Computational notebook: a nanobody against the YhcG N-terminal domain-containing protein

The surface covered by the binder, a nanobody, is formed by two helical stretches of the target and the acidic loop after the first. Nothing was measured at the bench: the structures were computed, and each effect was judged by how a structure prediction model scored the interface. Residues are numbered sequentially along each chain.

Target sequence: MTGLNKHIDTFYSKILELLKTAHKTVLQSVNTTMFITYFEIGRLIVEEEQKGEEKAKYGQNLINDLSKRLSDEFGKGFSSTNLKQMRSFYLVYMSIRLNNKIKQLYCHSCECRNPFVYI
Starting nanobody: QVQLQESGGGLVQAGGSLKLSCTASGLTDNILSLGWFRQIARKKREFVASISIEDGRTNYLDSVKGRFIISRDDAKNTLYLQMNSLKPEDTAVYYCAAYEIEITPSGVSTKRYWGQGTQVTVSS

Here is the predicted structure of the unmutated complex.
Amino acid sequence: MTGLNKHIDTFYSKILELLKTAHKTVLQSVNTTMFITYFEIGRLIVEEEQKGEEKAKYGQNLINDLSKRLSDEFGKGFSSTNLKQMRSFYLVYMSIRLNNKIKQLYCHSCECRNPFVYI
Amino acid sequence: QVQLQESGGGLVQAGGSLKLSCTASGLTDNILSLGWFRQIARKKREFVASISIEDGRTNYLDSVKGRFIISRDDAKNTLYLQMNSLKPEDTAVYYCAAYEIEITPSGVSTKRYWGQGTQVTVSS
Repeated sequence: MTGLNKHIDTFYSKILELLKTAHKTVLQSVNTTMFITYFEIGRLIVEEEQKGEEKAKYGQNLINDLSKRLSDEFGKGFSSTNLKQMRSFYLVYMSIRLNNKIKQLYCHSCECRNPFVYI
Repeated sequence: QVQLQESGGGLVQAGGSLKLSCTASGLTDNILSLGWFRQIARKKREFVASISIEDGRTNYLDSVKGRFIISRDDAKNTLYLQMNSLKPEDTAVYYCAAYEIEITPSGVSTKRYWGQGTQVTVSS
């Protein structure tokens, strides 16, 4: 291998690593943003349910109406089932926080169902 | 288990102020928020204000924003509603509420507890 070829391969390797790092950072940022967004959607659903009167039927109509509106605006990924999962995720996470338990109880391993798989 | 008792209601002239209190007992570690509702005669109860237990974030009915202030005193297990610039349309029975997360083997749900209510009457 000539010194020029080794130099050029090192140069290309530095550029490739820069691009791979940037791509990984963007993917991590997108994943983090979507996770926080779905958690916040769950929070907003629960807070809106808290404002309603005592009727259980009110809460189901809220999720159904929201699912229709979001699906019309953004397409797939906002089914009533997915919105219920976002609501449940928020409630479970908040129960853990209120009980002062380990915040990192949720895992990404095979022992946990990731609700975003169904988007 | 959760018990809520309101006080501080009464008669007040328009433009006046009242401060409602709600003493709470039996609050679990799963109480997500505390709040106030009101019931105007022959209408459904309507949301007035809430405060999140975890971070103190508040929400208000639009028509009371800037006039009503929800707060709590953790040491006394007491929820407050400071009502300023009262209007005749604020006349209602005011209820303290607590919103609990319930986790069971079958899933996660919520439960709401109510106090008995206190009458607020605003004369014109």

The target's first stretch is mostly polar and charged, with Arg43, Glu47, Glu49, Gln50 and Lys51, and runs into a loop holding Glu53 and Glu54. The second is more mixed: Leu91, Val92, Met94 and Leu98 offer nonpolar surface, interrupted by Ser95 and Arg97. In the starting model, the nanobody's CDR1 and CDR2 lay over Met94 to Asn99 and reached Glu47, while CDR3 packed along Leu91 to Ser95 and touched the acidic loop.

Round 1. The mutations were Asn30 to Ser (CDR1), Glu54 to Phe (CDR2) and Ile101 to Leu (CDR3). Predicted affinity fell, so the parent sequence stayed. Asn30 had hydrogen-bonded to target Ser95 and Asn99; Ser30 only grazed Leu98. Phe54 still packed on Met94 and Arg97 but lost Glu54's salt bridge with Arg97. Leu101 reached Leu98 and gave up Leu91. That lost nonpolar contact may have contributed, though the three changes cannot be separated.

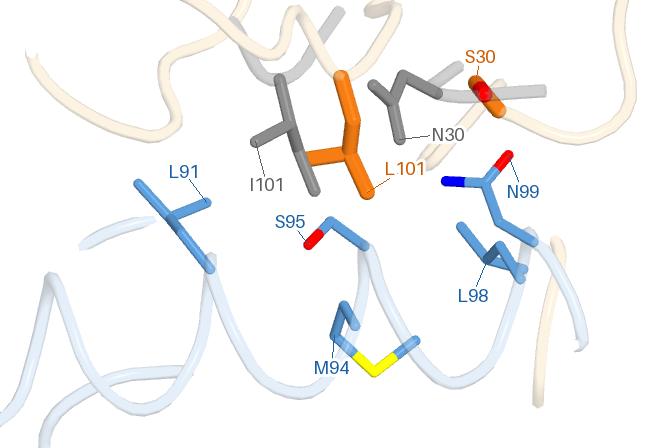
Asn30 to Ser and Ile101 to Leu beside target Leu91, Met94, Ser95, Leu98 and Asn99, with the old side chains gray, the new ones orange and the target's residues blue. Only one of the repeated predictions is pictured each time, with dashes for its possible hydrogen bonds; the text goes by what most predictions agree on, which may be fewer bonds.

Round 2. Asn30 to Gly, Ile101 to Leu and Thr110 to Val (CDR3) were combined, and computed binding went down sharply. The parent sequence was kept. In it, Ile101 packed on Leu91, Met94 and Ser95, and Thr110 on Leu91. The model gave the variant no reliable placement on the target, so there are no new contacts to explain the drop.

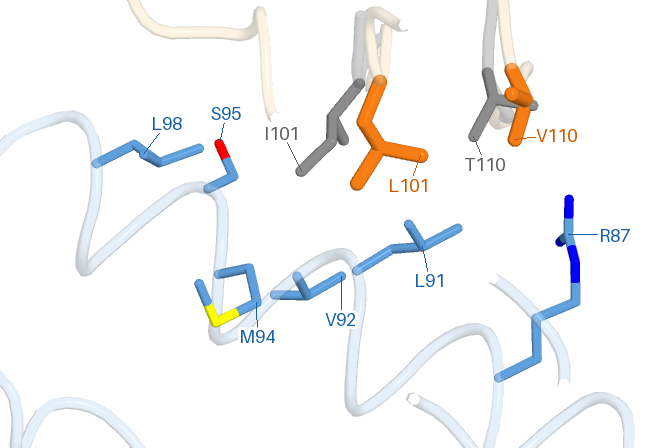
Ile101 to Leu and Thr110 to Val, laid onto the earlier design's pose, near target Leu91, Met94, Ser95 and Leu98.

Round 3. With Asp29 to Phe and Leu32 to Ile in CDR1 and Arg57 to Tyr in CDR2, predicted affinity dropped by a large margin; the parent sequence remained. Arg57 had formed a salt bridge with target Glu47 while packing on Arg43, and Leu32 had packed on Met94. Uncharged tyrosine cannot replace that salt bridge, which may be part of the cost, but the binding pose was too uncertain to read further.

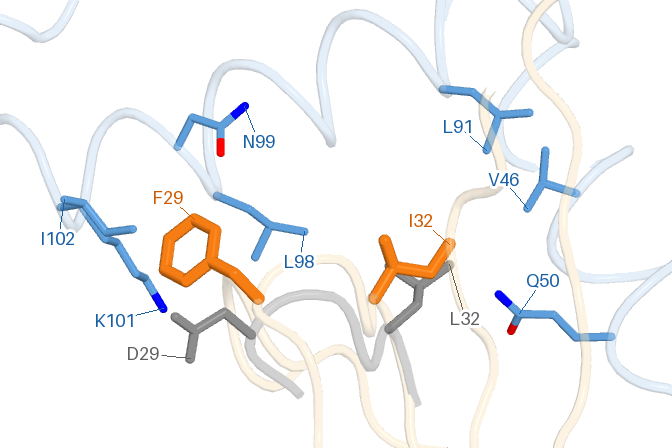
Asp29 to Phe and Leu32 to Ile, with target Gln50, Leu91, Leu98 and Asn99 among the residues drawn.

Round 4. Ile31 to Thr (CDR1), Arg57 to Lys and Val108 to Leu (CDR3) were made together. Computed binding went down, and the parent sequence held. Lys57 kept the salt bridge with Glu47 but no longer packed on Arg43. Leu108 stayed on Leu91 and Val92 and lost Ser88. Residue 31 brushed Leu98 before and after. Reduced packing at 57, 108 or both may account for the fall.

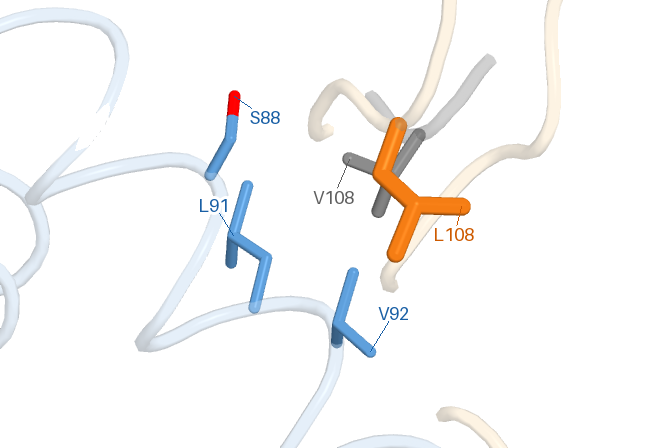
Val108 to Leu against target Ser88, Leu91 and Val92.

Round 5. Asn30 to Met, Arg57 to Tyr and Val108 to Leu lowered predicted affinity, leaving the parent sequence in place. Met30 packed on Ser95 instead of hydrogen-bonding to it and Asn99. Tyr57 left Glu47 and Arg43 for target Arg113, which also gained a salt bridge with the binder's Asp55. Leu108 again lost Ser88. The new contacts apparently did not repay the lost ones, perhaps chiefly the charge pairing with Glu47.

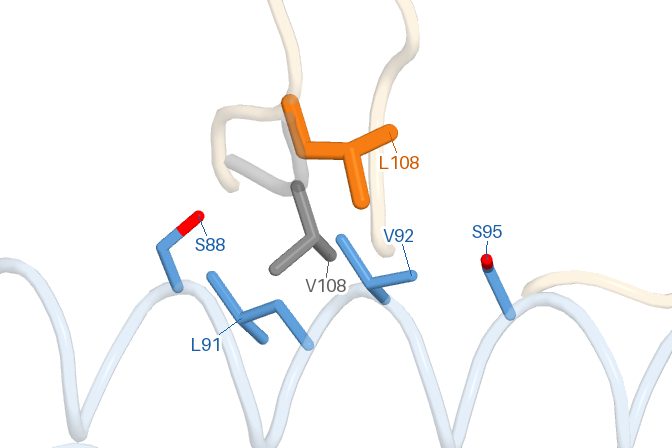
Val108 to Leu near target Ser88, Leu91, Val92 and Ser95.

Round 6. The set was Asp29 to Phe, Tyr99 to Trp (CDR3) and Ile103 to Arg (CDR3). Predicted affinity rose, and all three became part of the parent sequence. Asp29 had scarcely met Leu98 and Asn99; Phe29 packed on target Ile102. Trp99 kept Tyr99's place on Gln50, Arg103 made no steady contact, and Arg112's side chain gained a hydrogen bond to the backbone of Glu53. Nonpolar packing by Phe29 may have helped, but no mutation was tested alone.

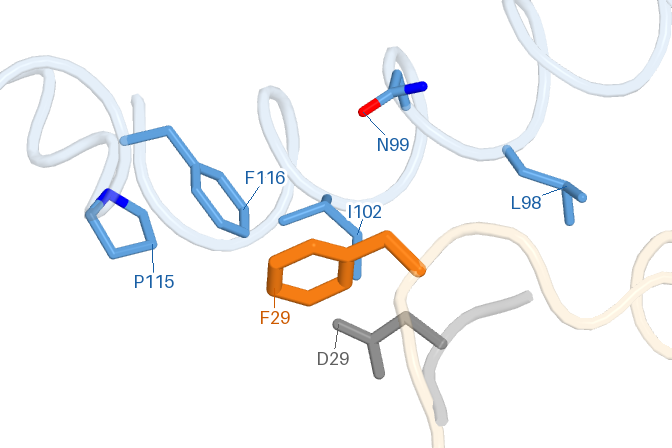
Asp29 to Phe beside target Leu98, Asn99, Ile102, Pro115 and Phe116.

Round 7. Glu54 to Tyr, made alone, left computed binding about level, and the parent sequence was retained. Glu54 had packed on Met94 and paired its charge with Arg97. Tyr54 packed on Met94, Arg97, Leu98 and Lys101 and hydrogen-bonded to Arg97, while the binder's backbone kept its hydrogen bond to Lys101. Wider packing probably offset the missing salt bridge.

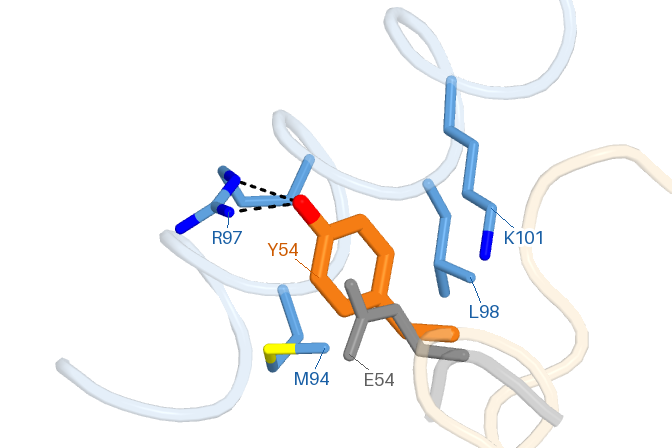
Glu54 to Tyr among target Met94, Arg97, Leu98 and Lys101.

Round 8. Ser33 to Glu, a single CDR1 mutation, sent predicted affinity down; the parent sequence was unchanged. Ser33 had hydrogen-bonded to Gln50. Glu33 lost that bond and sat near Glu47, and neighboring Leu32 came off Tyr90. Repulsion between the two negative charges is a likely reason.

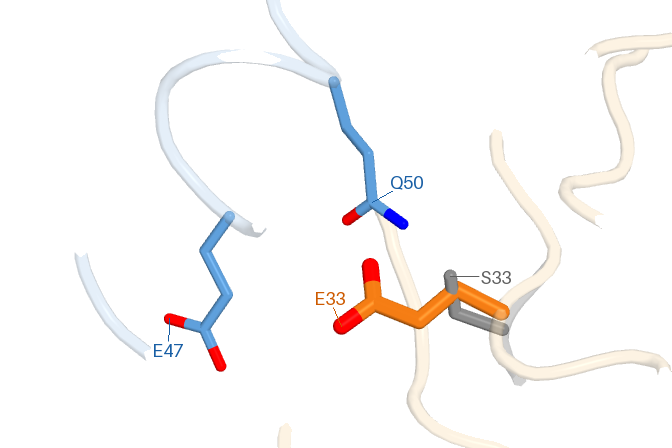
Ser33 to Glu facing target Glu47 and Gln50.

Round 9. Ser52 to Arg, alone in CDR2, moved computed binding up and was carried forward. Ser52 had made no steady contact. Arg52 hydrogen-bonded to Tyr90 and packed on Met94, despite lying near the like charge of Arg43. Elsewhere, the binder's Lys44 gained a salt bridge with Glu53, while Phe37 lost Lys51. The longer side chain's new contacts probably outweighed the unfavorable charge.

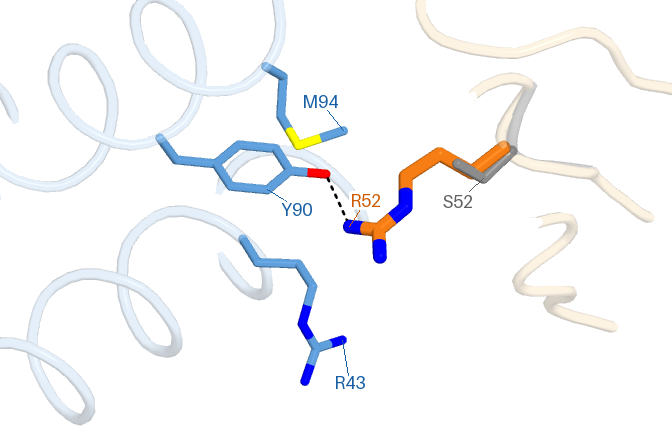
Ser52 to Arg with target Arg43, Tyr90 and Met94.

Round 10. Asn30 to Lys, Leu32 to Ile and Arg112 to Glu (CDR3) caused a large fall in predicted affinity, and the parent sequence stood. Arg112's side chain had hydrogen-bonded to the backbone of Glu49 and Gly52 and packed on Glu54. Glutamate would put a negative charge beside this acidic stretch, a plausible source of trouble. With no dependable pose, however, the three effects remain tangled.

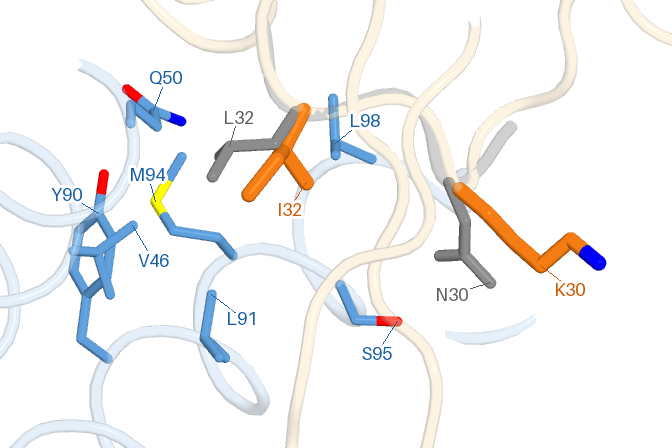
Asn30 to Lys and Leu32 to Ile, laid onto the earlier design's pose, near target Tyr90, Leu91, Met94, Ser95 and Leu98.

Round 11. Glu54 to Thr, Arg57 to Tyr and Arg103 to Lys brought computed binding down, so the parent sequence continued. Thr54 packed on Met94, Arg97 and Leu98 without the salt bridge to Arg97. Tyr57 hydrogen-bonded to Arg43 but lost the salt bridge with Glu47. Residue 103 made only passing contact either way. The loss of both charge pairs together may have mattered.

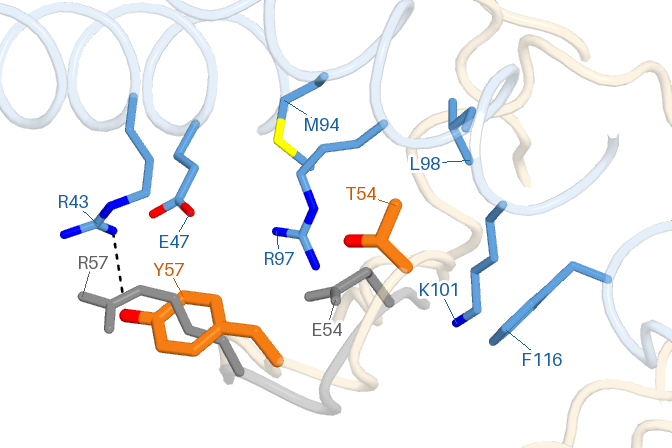
Glu54 to Thr and Arg57 to Tyr, with target Arg43, Glu47, Met94, Arg97 and Leu98 among those drawn.

Round 12. Trp99 to Arg, on its own, reduced predicted affinity, and the parent sequence was kept. Arg99 still packed on Gln50, and added a salt bridge with Glu49, packing on Val46 and a side-chain hydrogen bond to Val46's backbone. Meanwhile, Lys44 lost its salt bridge with Glu53 and Trp114 its hydrogen bond to Glu54. Those losses may have outweighed the gains, but the contacts do not settle it.

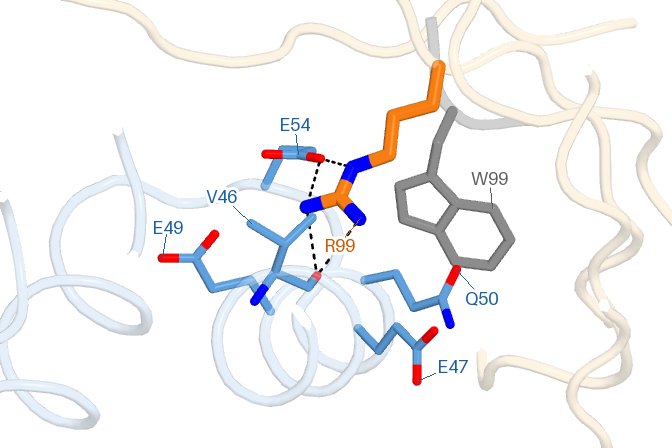
Trp99 to Arg near target Val46, Glu47, Glu49, Gln50 and Glu54.

Round 13. Ile101 to Gln, again a lone mutation, took computed binding down; the parent sequence persisted. Ile101 had packed on Leu91, Met94 and Ser95. Gln101 held on to Ser95 and its side chain hydrogen-bonded to Leu91's backbone, but the packing on Leu91 and Met94 was gone. A polar side chain probably suits this nonpolar patch poorly.

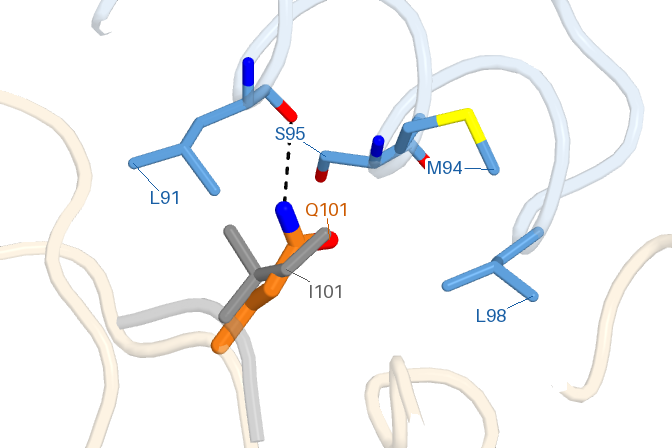
Ile101 to Gln against target Leu91, Met94, Ser95 and Leu98.

Round 14. Asn30 to Arg, tested alone, produced essentially no shift in predicted affinity, and the parent sequence was not replaced. Arg30 gave up the hydrogen bond to Ser95 and only skimmed Leu98, while neighboring Phe29 now packed on Asn99. That gain may have balanced the loss.

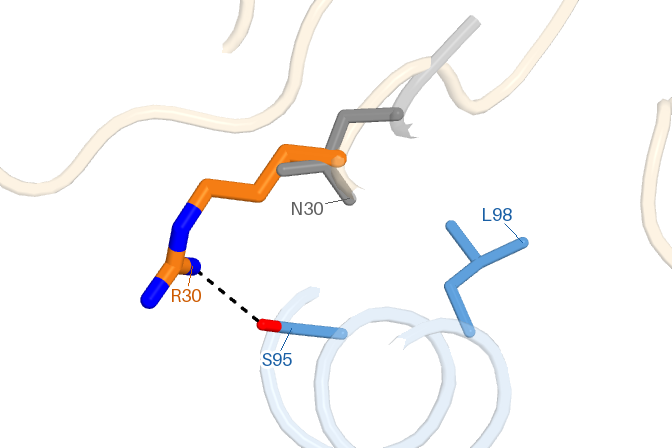
Asn30 to Arg beside target Ser95 and Leu98.

Round 15. Val108 to Tyr, a single mutation, kept computed binding roughly steady, with the parent sequence still in force. Tyr108 packed on Ser88, Leu91 and Val92, just as valine had, and the binder's backbone there gained hydrogen bonds to Arg87 and Ser88. Preserved packing probably explains why the larger aromatic ring was tolerated.

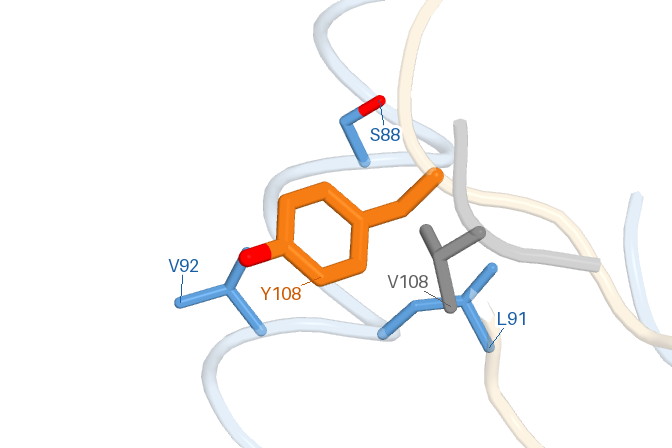
Val108 to Tyr over target Ser88, Leu91 and Val92.

Round 16. Phe29 to Asp, Leu32 to Lys and Ile53 to Val (CDR2) made predicted affinity fall steeply, and the parent sequence survived. Asp29 formed a salt bridge with Arg97, and Lys32's side chain hydrogen-bonded to Met94's backbone. Val53 lost Ile53's packing on Leu98, and the whole pose shifted. The new polar contacts evidently did not compensate, perhaps because nonpolar surface was given up.

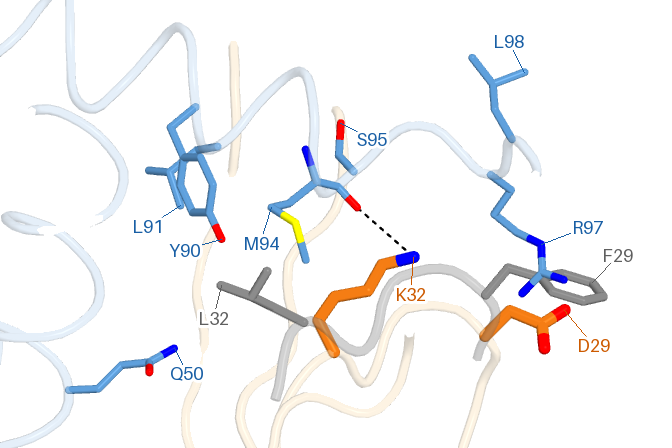
Phe29 to Asp and Leu32 to Lys, with target Met94, Ser95, Arg97 and Leu98 among the residues drawn.

Round 17. Arg52 to Glu, Asn59 to Ala (CDR2) and Ile101 to Val pushed computed binding down, and the parent sequence remained. Glu52 lost Tyr90 and Met94 and lay against Glu47, a like charge. Ala59 lost the hydrogen bond to Glu47, and Val101 no longer reached Met94. Charge repulsion at 52 may have contributed, but the shares cannot be divided.

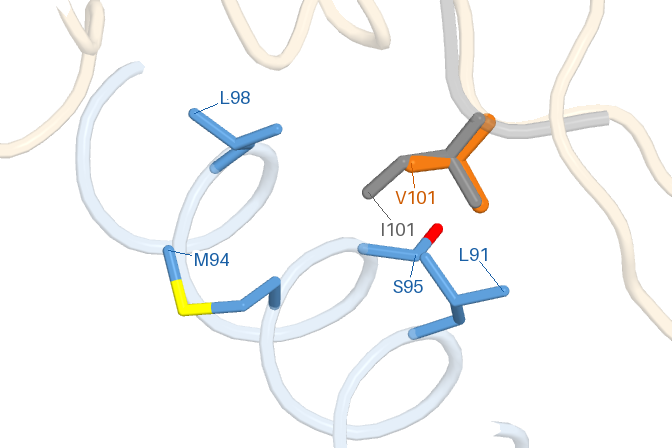
Ile101 to Val near target Leu91, Met94, Ser95 and Leu98.

Round 18. Leu32 to Ser, Arg52 to Ser and Ser109 to Gly (CDR3) gave a drop in predicted affinity; the parent sequence was left as it was. Ser32 lost the packing on Met94, and Ser52 lost both Tyr90 and Met94. Residue 109 just touched Leu91 in either form. Less contact with Met94 is a reasonable explanation, without showing which mutation cost more.

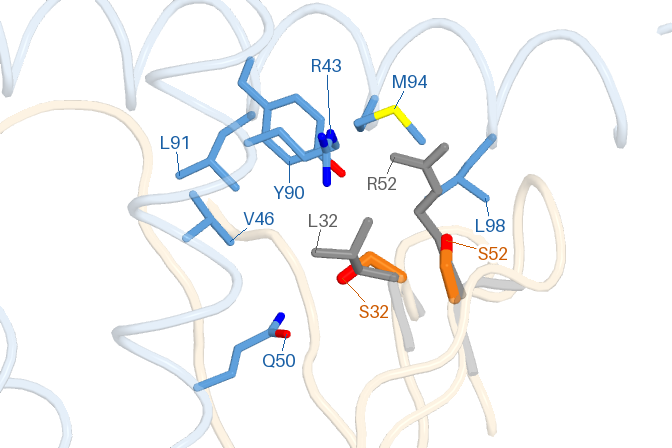
Leu32 to Ser and Arg52 to Ser, with target Arg43, Gln50, Tyr90, Leu91 and Met94 among those drawn.

The overall best was the parent sequence from round 9: the starting nanobody with Asp29 to Phe, Ser52 to Arg, Tyr99 to Trp and Ile103 to Arg. Its predicted affinity was far above the start's, though the modelled interface earned only moderate confidence.

Best sequence: QVQLQESGGGLVQAGGSLKLSCTASGLTFNILSLGWFRQIARKKREFVASIRIEDGRTNYLDSVKGRFIISRDDAKNTLYLQMNSLKPEDTAVYYCAAWEIERTPSGVSTKRYWGQGTQVTVSS

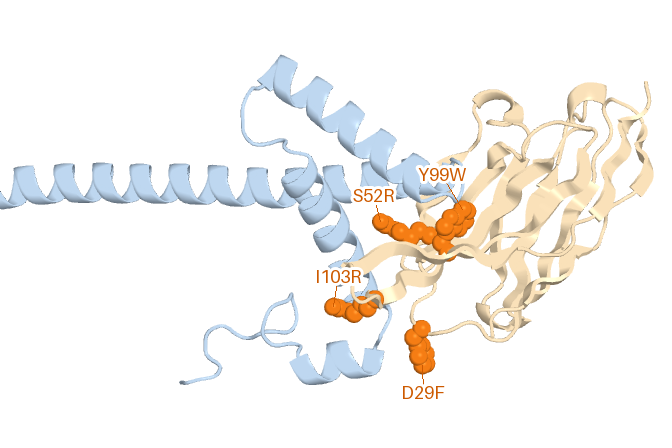
The whole final complex, with the target pale blue, the binder pale orange and the side chains that differ from the start shown as orange spheres.

What this target wants from a binder, as far as the predictions go, is a nonpolar core with well-placed charges around it. At 101, they favor isoleucine facing Leu91 and Met94: glutamine alone lowered predicted affinity, and sets containing leucine or valine also fell. Position 108 accepts valine or tyrosine, both of which packed on Ser88, Leu91 and Val92. Leucine at 32 looks worth keeping against Met94, though its replacements were never tested alone.

Arginine at 52 has the clearest support, reaching Tyr90 and Met94. Arginine at 57, pairing with Glu47, is favored more tentatively, since every replacement came in a set. A small polar residue suits 33, beside Gln50, where glutamate was unfavorable. Tryptophan at 99 was favored over arginine, while phenylalanine at 29 arrived in a successful set and remains unproven by itself. Positions 30 and 54 look more forgiving: arginine and tyrosine, respectively, were tolerated there alone.

The main thing to avoid is added negative charge near Glu47 and, more tentatively, near the loop of Glu53 and Glu54, where Arg112 appears useful. Polar replacements over Leu91 and Met94 are also best avoided, even when they offer a new hydrogen bond.